# Fitting a minibinder to an FCD domain

How can a small protein cover an oily patch that has charged groups all around it? This site on an FCD domain-containing protein from Enterobacterales sets methionines and leucine beside arginines and lysines. Nonpolar side chains gain from being buried, while charges pay for losing water unless they find a partner.

The target sequence: GYGWRSLPVAKTKAALEHIFSFRMVIEPMAILEPTFNAPQEKIDEIRRELEMLLDNGIERLSPKQLQLAGYRFHETVIAFSNNPFFEISLRNVNRMRMLMDYRIMDDRSRYYAEVKDHLRLLGLIESGQRIEASYMMKQHLAVALENKKMRRISAES

The starting minibinder, 92 residues long: MSKRFSDELLDVIILYLGAFFMANGNDELLDRLIEYYLESDDPEVAQVDFLDYLGRKGDDDFIDDFAEFLREHSDVDEEEIETLVDFLKRNR

The predicted pose of the binder on its target:
């Protein structure tokens, strides 16, 4: 088949933009899926992880562990869609991101804003405000892309 | 020192290797590659160790198929591809 084999050859810069373009379509839409259901037990579980990060995890964990925590949040939310095509699609994208992202040193201070966004998103999901959560997810991803583009421009200069 | 590949070339090779595994439905090898990254604190070590593993486990046809994938989809030049193939086949 031509599907996956015909994908454009990824260059590091283009791959980043393609990945975020894809995520900005599927992650907000997953929150709006008719089968969306966020079990309270799963909400509580991921909330505990996010609160641990704010308490001391951001300062204690390795950059790899912080990156995996971010992936876990987004994969948890997309799993709430109960649509396996959303789930496998994001999981595959994240496997490719792991191959690109582990070399990059991130400023730990930005993780506080990201985790606070994740907690706010989770609160909207928990209270049933799915349209607002979907919109906030799109904005969250757009900001993350812009920040990564600014870092790449700086590194190249 | 004894570095055969620049850091940038290794990043490119590994990215295309991941894409190659995904394109061929080889989830086991892709998962193994991810495990090398998760188990190491140094990306270069993970990359080289996985390529060494692949050279020991893969057969010549698999390695040649990946080389052709690189020729078709990447900007890696032929000399670099030949160096990679020689590296992967060195224990055969």
């Amino acid at each position: 088949g031509y599907g996956w084999r015909s994908l454009p050859v990824a260059k590091t810069k283009a791959a980043l933009e393609h990945i975020f373009s894809f995520r900005m379509v599927i992650e907000p839409m997953a929150i709006l899926e008719p089968t969306f259901n966020a079990p309270q037990e799963k909400i509580d579980e991921i909330r505990r992880e996010l609160e641990m990060l704010l308490d001391n995890g951001i300062e204690r964990l390795s950059p790899k562990q912080l990156q995996l925590a971010g992936y876990r949040f987004h994969e948890t939310v997309i799993a709430f869609s109960n649509n396996p095509f959303f789930e496998i699609s994001l999981r595959n994208v994240n496997r490719m991101r792991m191959l690109m992202d582990y070399r990059i040193m991130d400023d730990r201070s930005r993780y506080y804003a990201e985790v606070k966004d994740h907690l706010r998103l989770l609160g909207l999901i928990e209270s049933g405000q799915r349209i607002e959560a979907s919109y906030m997810m799109k904005q969250h991803l757009a900001v993350a892309l812009e920040n990564k583009k600014m870092r790449r421009i700086s590194a190249e200069s | 020192m004894s570095k055969r590949f620049s850091d940038e070339l290794l990043d490119v090779i590994i990215l295309y290797l991941g894409a190659f595994f995904m394109a061929n439905g080889n989830d086991e090898l892709l998962d193994r590659l991810i495990e090398y990254y998760l188990e190491s604190d140094d990306p270069e070590v993970a990359q080289v160790d996985f390529l060494d593993y692949l050279g020991r486990k893969g057969d010549d046809d698999f390695i040649d198929d990946f080389a052709e994938f690189l020729r078709e989809h990447s900007d890696v030049d032929e000399e670099e591809i030949e160096t990679l193939v020689d590296f992967l086949k060195r224990n055969r």

Every structure and binding effect here comes from computation, and none from measurement. Each candidate is made from the current lead, initially the starting design, and compared with it. All mutations are in the binder.

## The Arg103 flank and the surrounding contacts

If you try Glu44Thr/His73Asn, what outcome would you anticipate? An improvement in predicted binding, and this candidate becomes the current lead. In binder helix 3, Glu44 only grazes target Arg103, whereas Thr44 hydrogen-bonds to it. In helix 4, Asn73 gives up the histidine's faint contact with target Arg5 and Leu7, and elsewhere binder Glu8 meets target Pro8. The new hydrogen bond may help, but neither mutation is tested alone.

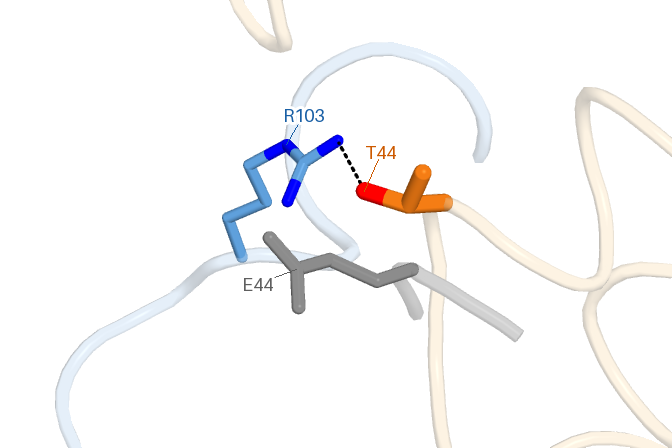
Glu44Thr beside target Arg103, with the old side chain in gray, the new one in orange and target residues in blue. The close-ups each come from a single predicted structure, whose polar contacts are dashed; a bond that most other predictions lack is treated as absent in the text.

Does Gln47Lys leave binding intact? No, it severely impairs predicted binding and is discarded. Gln47, in binder helix 3, hydrogen-bonds to target Arg103; with lysine there, the binder cannot be placed reliably. Lysine cannot accept a hydrogen bond from arginine, and the two positive charges probably repel.

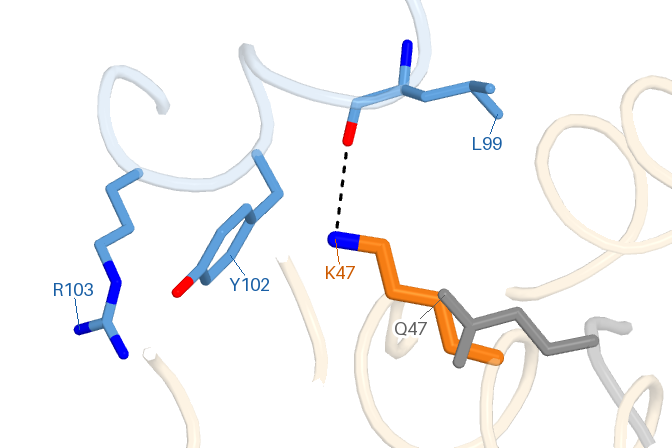
Gln47Lys with target Leu99, Tyr102 and Arg103.

Good or bad for binding: Met22Trp/Asp42Met/Asp75Phe? Very bad, by prediction, so the current lead stands. Met22 in binder helix 1 lies against target Asn92 and Met96. Of the binder's loop aspartates, Asp75 forms a salt bridge with target Lys11 and Asp42 has no lasting partner. The candidate yields no dependable complex, so crowding by tryptophan and loss of the salt bridge remain conjectures.

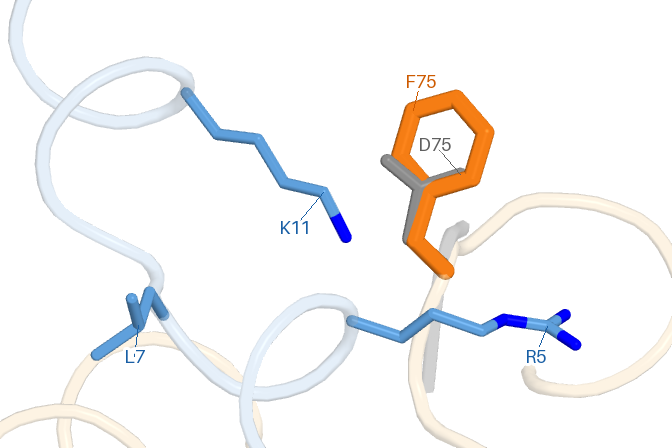
Asp75Phe with target Arg5, Leu7 and Lys11.

Can you tell whether Ile34Gly/Asp42Ser affects binding? It seems to: predicted binding weakens, and the pair is dropped. Ile34 in binder helix 2 nestles among target Arg95, Met98 and Leu99, while binder Asp42 makes no regular contact. The new binding arrangement is uncertain. Glycine removes the packing side chain and tends to loosen helices, making it the likelier cause, though it is not isolated.

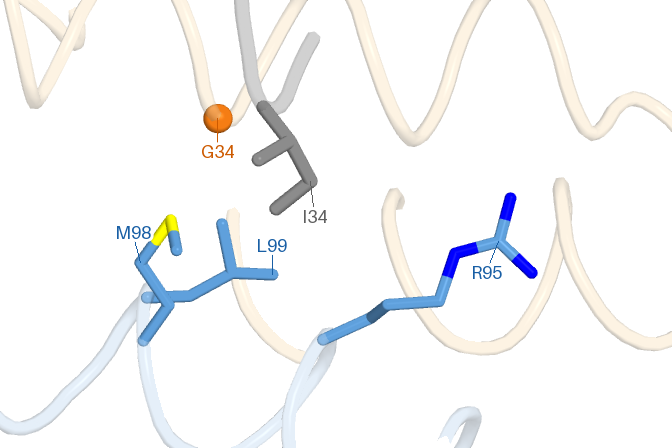
Ile34Gly with target Arg95, Met98 and Leu99.

## Helix 1 and the methionine patch

Does Leu15Phe render the binder less effective? No, it is predicted to be more effective, and it becomes the current lead. Leu15 in binder helix 1 touches target Met100. Phe15 keeps that contact and also reaches target Thr12, Ala15 and Met96. The broad ring appears to fill this largely nonpolar surface better, outweighing the lost contact between binder Glu8 and target Pro8.

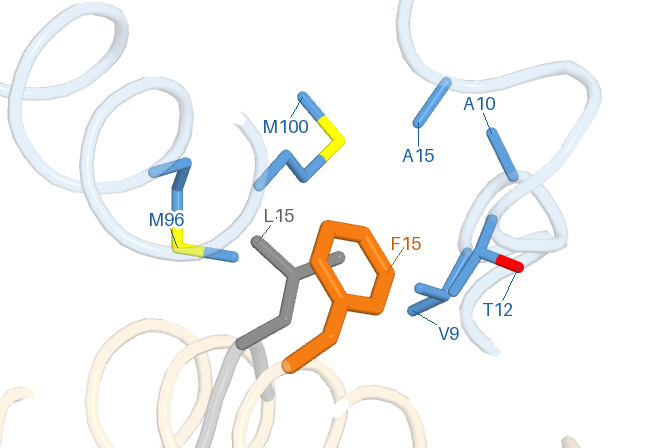
Leu15Phe among target Val9, Ala10, Thr12, Ala15, Met96 and Met100.

Is Asp11Ser tolerated without loss of affinity? No, predicted affinity falls, and the aspartate stays. Binder Asp11, a turn before Phe15, rests against target Arg103 and forms a salt bridge with it. Short, neutral serine holds no target residue, and binder Asp7 loses its own bridge to that arginine. Negative charge here seems to secure this edge of the interface.

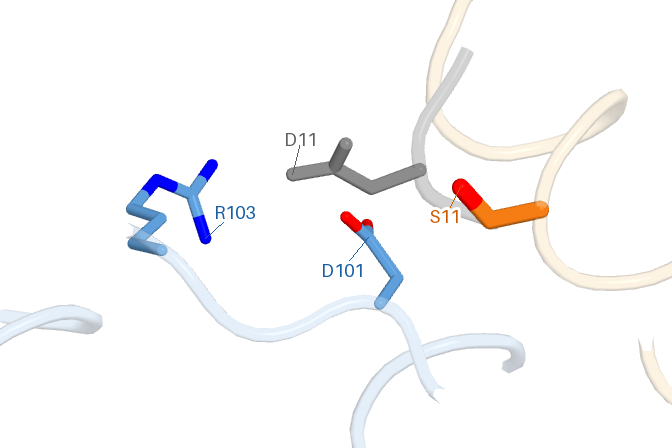
Asp11Ser with target Asp101 and Arg103.

What would you anticipate from Met1Gly/Met22Leu/Tyr37Val? Better predicted binding, and all three mutations are carried forward. Binder position 1 stays clear of the target, and Leu22 keeps methionine's contacts with target Asn92 and Met96. Val37, in helix 2, still touches target Tyr102 but loses a backbone hydrogen bond with target Lys64.

Binder Asp11 and Gln47 now hydrogen-bond to that tyrosine. Binder Leu38 moves onto it from target Leu68, while binder Asp7 loses its bridge to target Arg103. The smaller valine may let its neighbors close around the tyrosine, but the credit belongs to the set.

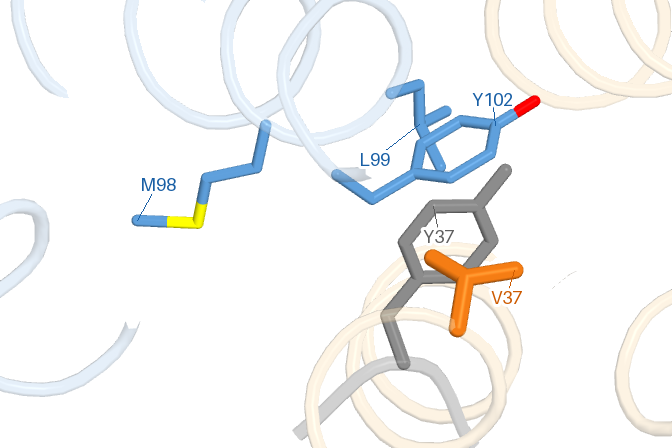
Tyr37Val with target Met98, Leu99 and Tyr102.

Does Ala19Leu leave binding intact? Yes, predicted binding is essentially untouched, and the current lead is kept. Ala19 in binder helix 1 only brushes target Met96, whereas leucine settles against it. Binder Leu38 meanwhile leaves target Tyr102, which may offset the added contact.

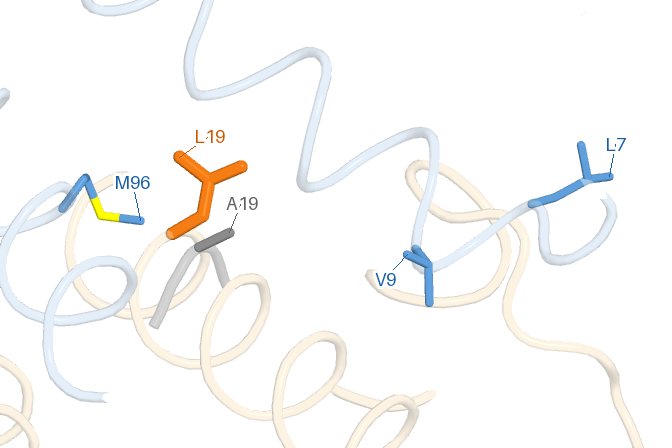
Ala19Leu with target Leu7, Val9 and Met96.

Good or bad for binding: Ala19Ser? Neither, according to the prediction, so alanine remains. Serine skims target Met96 much as alanine does. Since both a small polar side chain and a larger oily one are accepted, this binder position seems undemanding in the current lead.

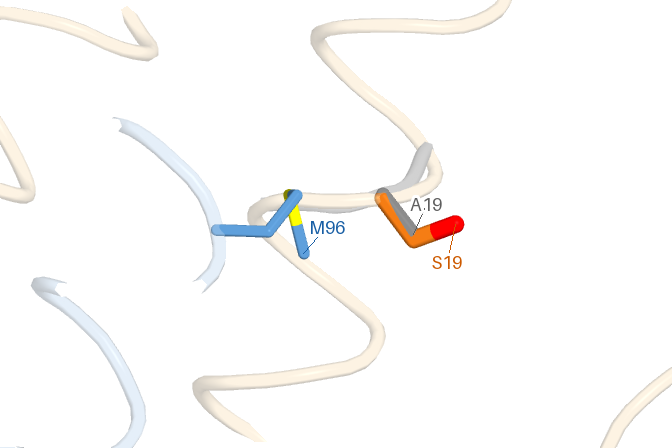
Ala19Ser beside target Met96, with the old binder superimposed on the new pose.

Does Ala19Leu/Gln47Glu affect how the binder binds? It doesn't appear to: predicted binding is about level, and the pair is not adopted. Binder Leu19 again meets target Met96, and binder Leu38 again leaves target Tyr102. Glu47 keeps glutamine's hydrogen bond to that tyrosine, leans against it, and pairs with target Arg103 through a salt bridge. As Ala19Leu alone is neutral, glutamate seems to add little, perhaps because stripping water from its charge costs what the bridge repays.

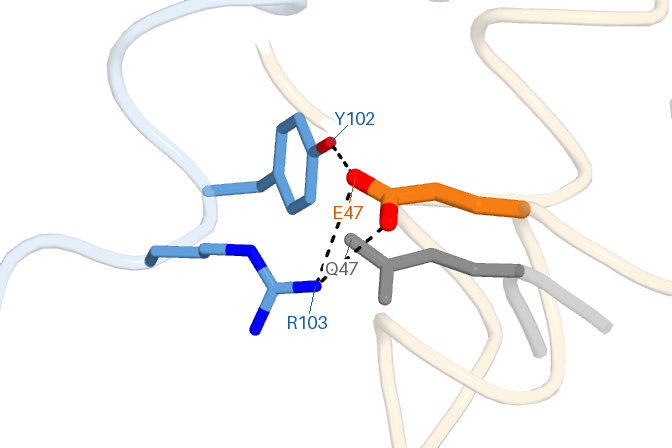
Gln47Glu with target Tyr102 and Arg103.

## Helix 2 and its neighbors, from Arg95 to Tyr102

Does Ile34Val/Pro43Ala render the binder less effective? Yes, less effective in the prediction, and it is set aside. Binder Val34 still meets target Arg95, Met98 and Leu99, and Ala43 in helix 3 keeps proline's contacts with target Tyr102 and Arg103. Binder Val37 gains a backbone hydrogen bond with target Lys64, while binder Leu38 loses target Tyr102. These contacts hardly explain the decline; the smaller side chains may simply fit less snugly.

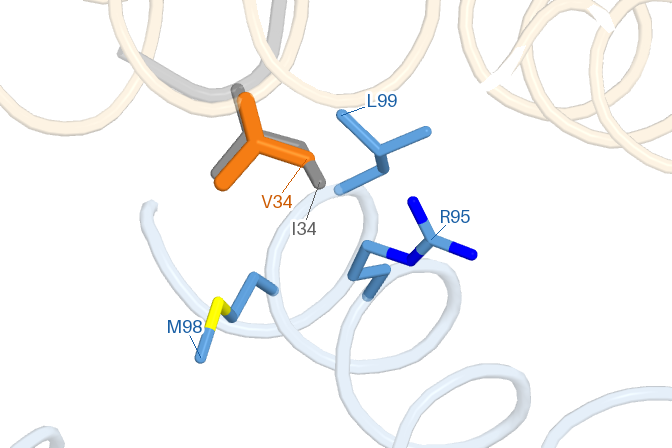
Ile34Val with target Arg95, Met98 and Leu99.

Is Asp11Tyr/Phe15Ile/Ile34Tyr tolerated without loss of affinity? No, predicted affinity drops sharply, and none of these is kept. No trustworthy arrangement of the two proteins emerges. The candidate removes the aspartate that engages target Tyr102 and Arg103, the ring that covers target Ala15, Met96 and Met100, and the isoleucine set against target Arg95, Met98 and Leu99. Any of these losses could contribute.

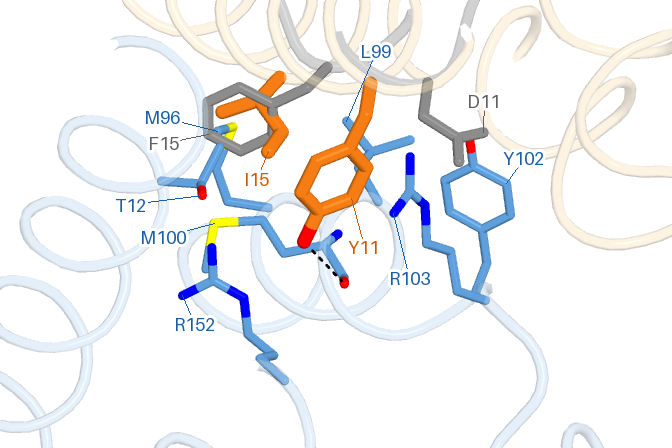
Asp11Tyr and Phe15Ile with target Thr12, Met96, Leu99, Met100, Tyr102, Arg103 and Arg152.

If you try Ala19Leu/Leu33Ala/Glu72Ala, what should you expect? Improved predicted binding, which makes this the current lead. Binder Leu19 rests on target Met96, Ala33 in helix 2 largely withdraws from target Leu99, and position 72 in helix 4 stays off the target.

The whole binder shifts. Its Ile14 now meets target Leu99 and Met100, and its Pro43 meets target Asp101. Binder Asp11 loses its bonds to target Tyr102 and Arg103, and binder Val37 leaves that tyrosine. Ala19Leu alone is neutral, so the gain probably needs at least one companion mutation; trimming Leu33 may make room for the new seating.

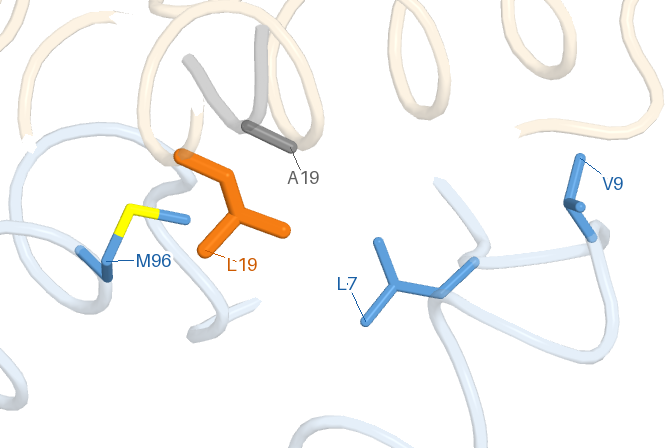
Ala19Leu with target Leu7, Val9 and Met96.

Does Ala23Leu/Pro43Ala leave binding intact? No, it impairs predicted binding and is not retained. Position 23 in binder helix 1 has no lasting target contact with either side chain. Ala43 touches target Tyr102 and Arg103 in place of Asp101, and binder Asp7 and Asp11 regain salt bridges to that arginine. However, binder Ile14 leaves target Met100, binder Leu19 leaves target Met96, and binder Gln47 loses a hydrogen bond to the backbone of target Leu99. The restored bridges apparently cannot make up for this.

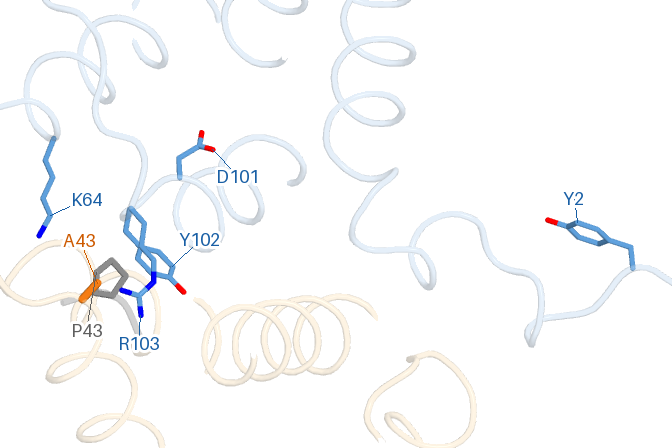
Pro43Ala with target Tyr2, Lys64, Asp101, Tyr102 and Arg103.

Good or bad for binding: Ala23Leu/Ile34Val/Ser40Gly? Bad, as modelled, so the current lead holds. Binder Leu23 finds no partner, Val34 keeps isoleucine's partners, and loop residue Gly40 forms a backbone hydrogen bond with target Lys64, which serine only grazes. The binder moves, bringing its Asp7 and Asp11 against target Arg103. Its Ile14, Leu19 and Pro43 lose target Met100, Met96 and Asp101, respectively. Giving up methionine contacts again looks costly, though no single mutation can be blamed.

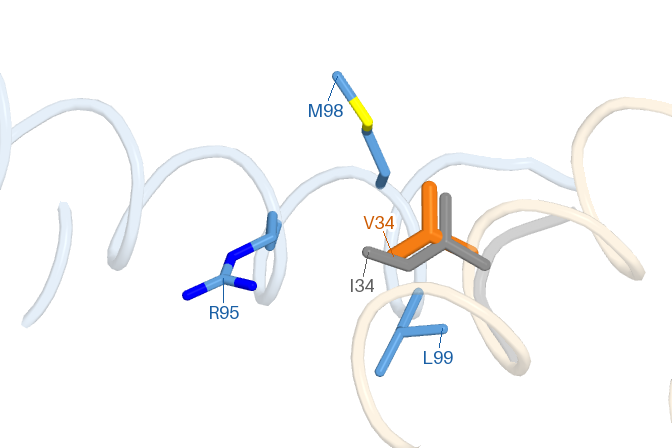
Ile34Val with target Arg95, Met98 and Leu99.

Can you tell whether Leu30Ile affects binding? It seems to, strongly: predicted binding becomes much weaker, and leucine stays. Leu30 in binder helix 2 lies along target Arg95; isoleucine keeps that contact and adds target Met96. Yet the binder shifts, its Pro43 trading target Asp101 for Tyr102. Binder Ile14 loses target Met100, and binder Gln47 loses its bond to the backbone of target Leu99. Isoleucine branches closer to the backbone, which may pry the surfaces out of register.

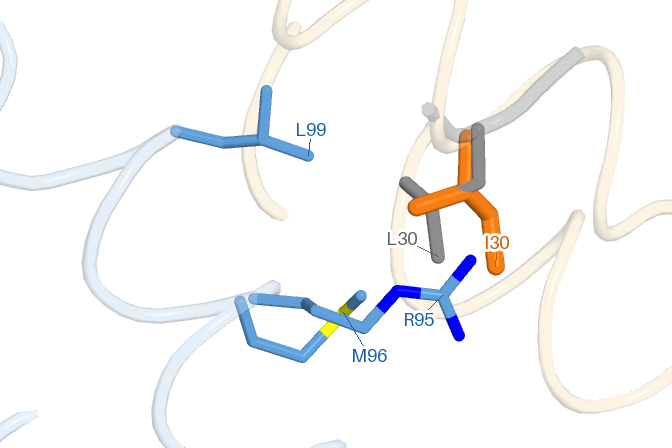
Leu30Ile with target Arg95, Met96 and Leu99.

## The whole interface

The best design overall is the lead produced by Ala19Leu/Leu33Ala/Glu72Ala. It also carries Glu44Thr/His73Asn, Leu15Phe and Met1Gly/Met22Leu/Tyr37Val. Its predicted binding is far better than that of the starting design, and its interface is modelled with confidence.

Its sequence: GSKRFSDELLDVIIFYLGLFFLANGNDELLDRAIEYVLESDDPTVAQVDFLDYLGRKGDDDFIDDFAEFLRANSDVDEEEIETLVDFLKRNR

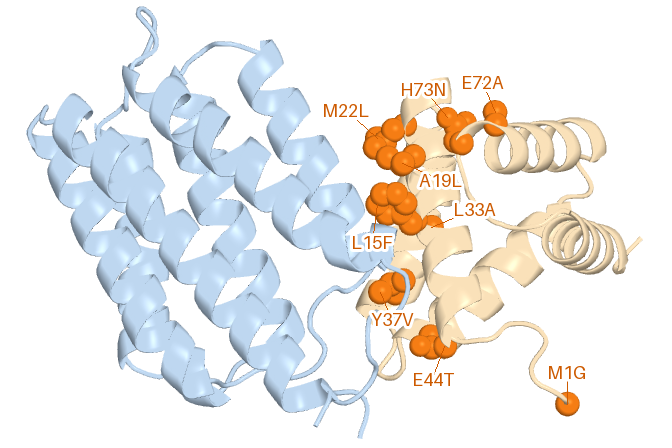
The final complex, with the target in pale blue, the binder in pale orange and side chains that differ from the start as orange spheres.

The predictions favor a binder that covers target Met96, Leu99 and Met100 with well-fitted nonpolar side chains. An aromatic ring at binder position 15 has the most direct support, with Ile14, Leu19 and Leu22 around it in the final model. In helix 2, they favor leucine at 30 and, less certainly, isoleucine at 34, both against target Arg95. Binder Asp27 and Asp31 form salt bridges with that arginine, although neither is mutated here.

At the polar edge, they favor glutamine at binder position 47, with glutamate acceptable in an earlier lead. Aspartate at 11 is preferred to serine while it bridges to target Arg103, but the final design does without that bridge. Proline at 43 and alanine at 23 are worth keeping, on evidence from combined mutations only.

The predictions argue against lysine at binder position 47, isoleucine at 30 and probably shrinking residue 34. They also discourage trading coverage of the target's methionines for salt bridges at the rim.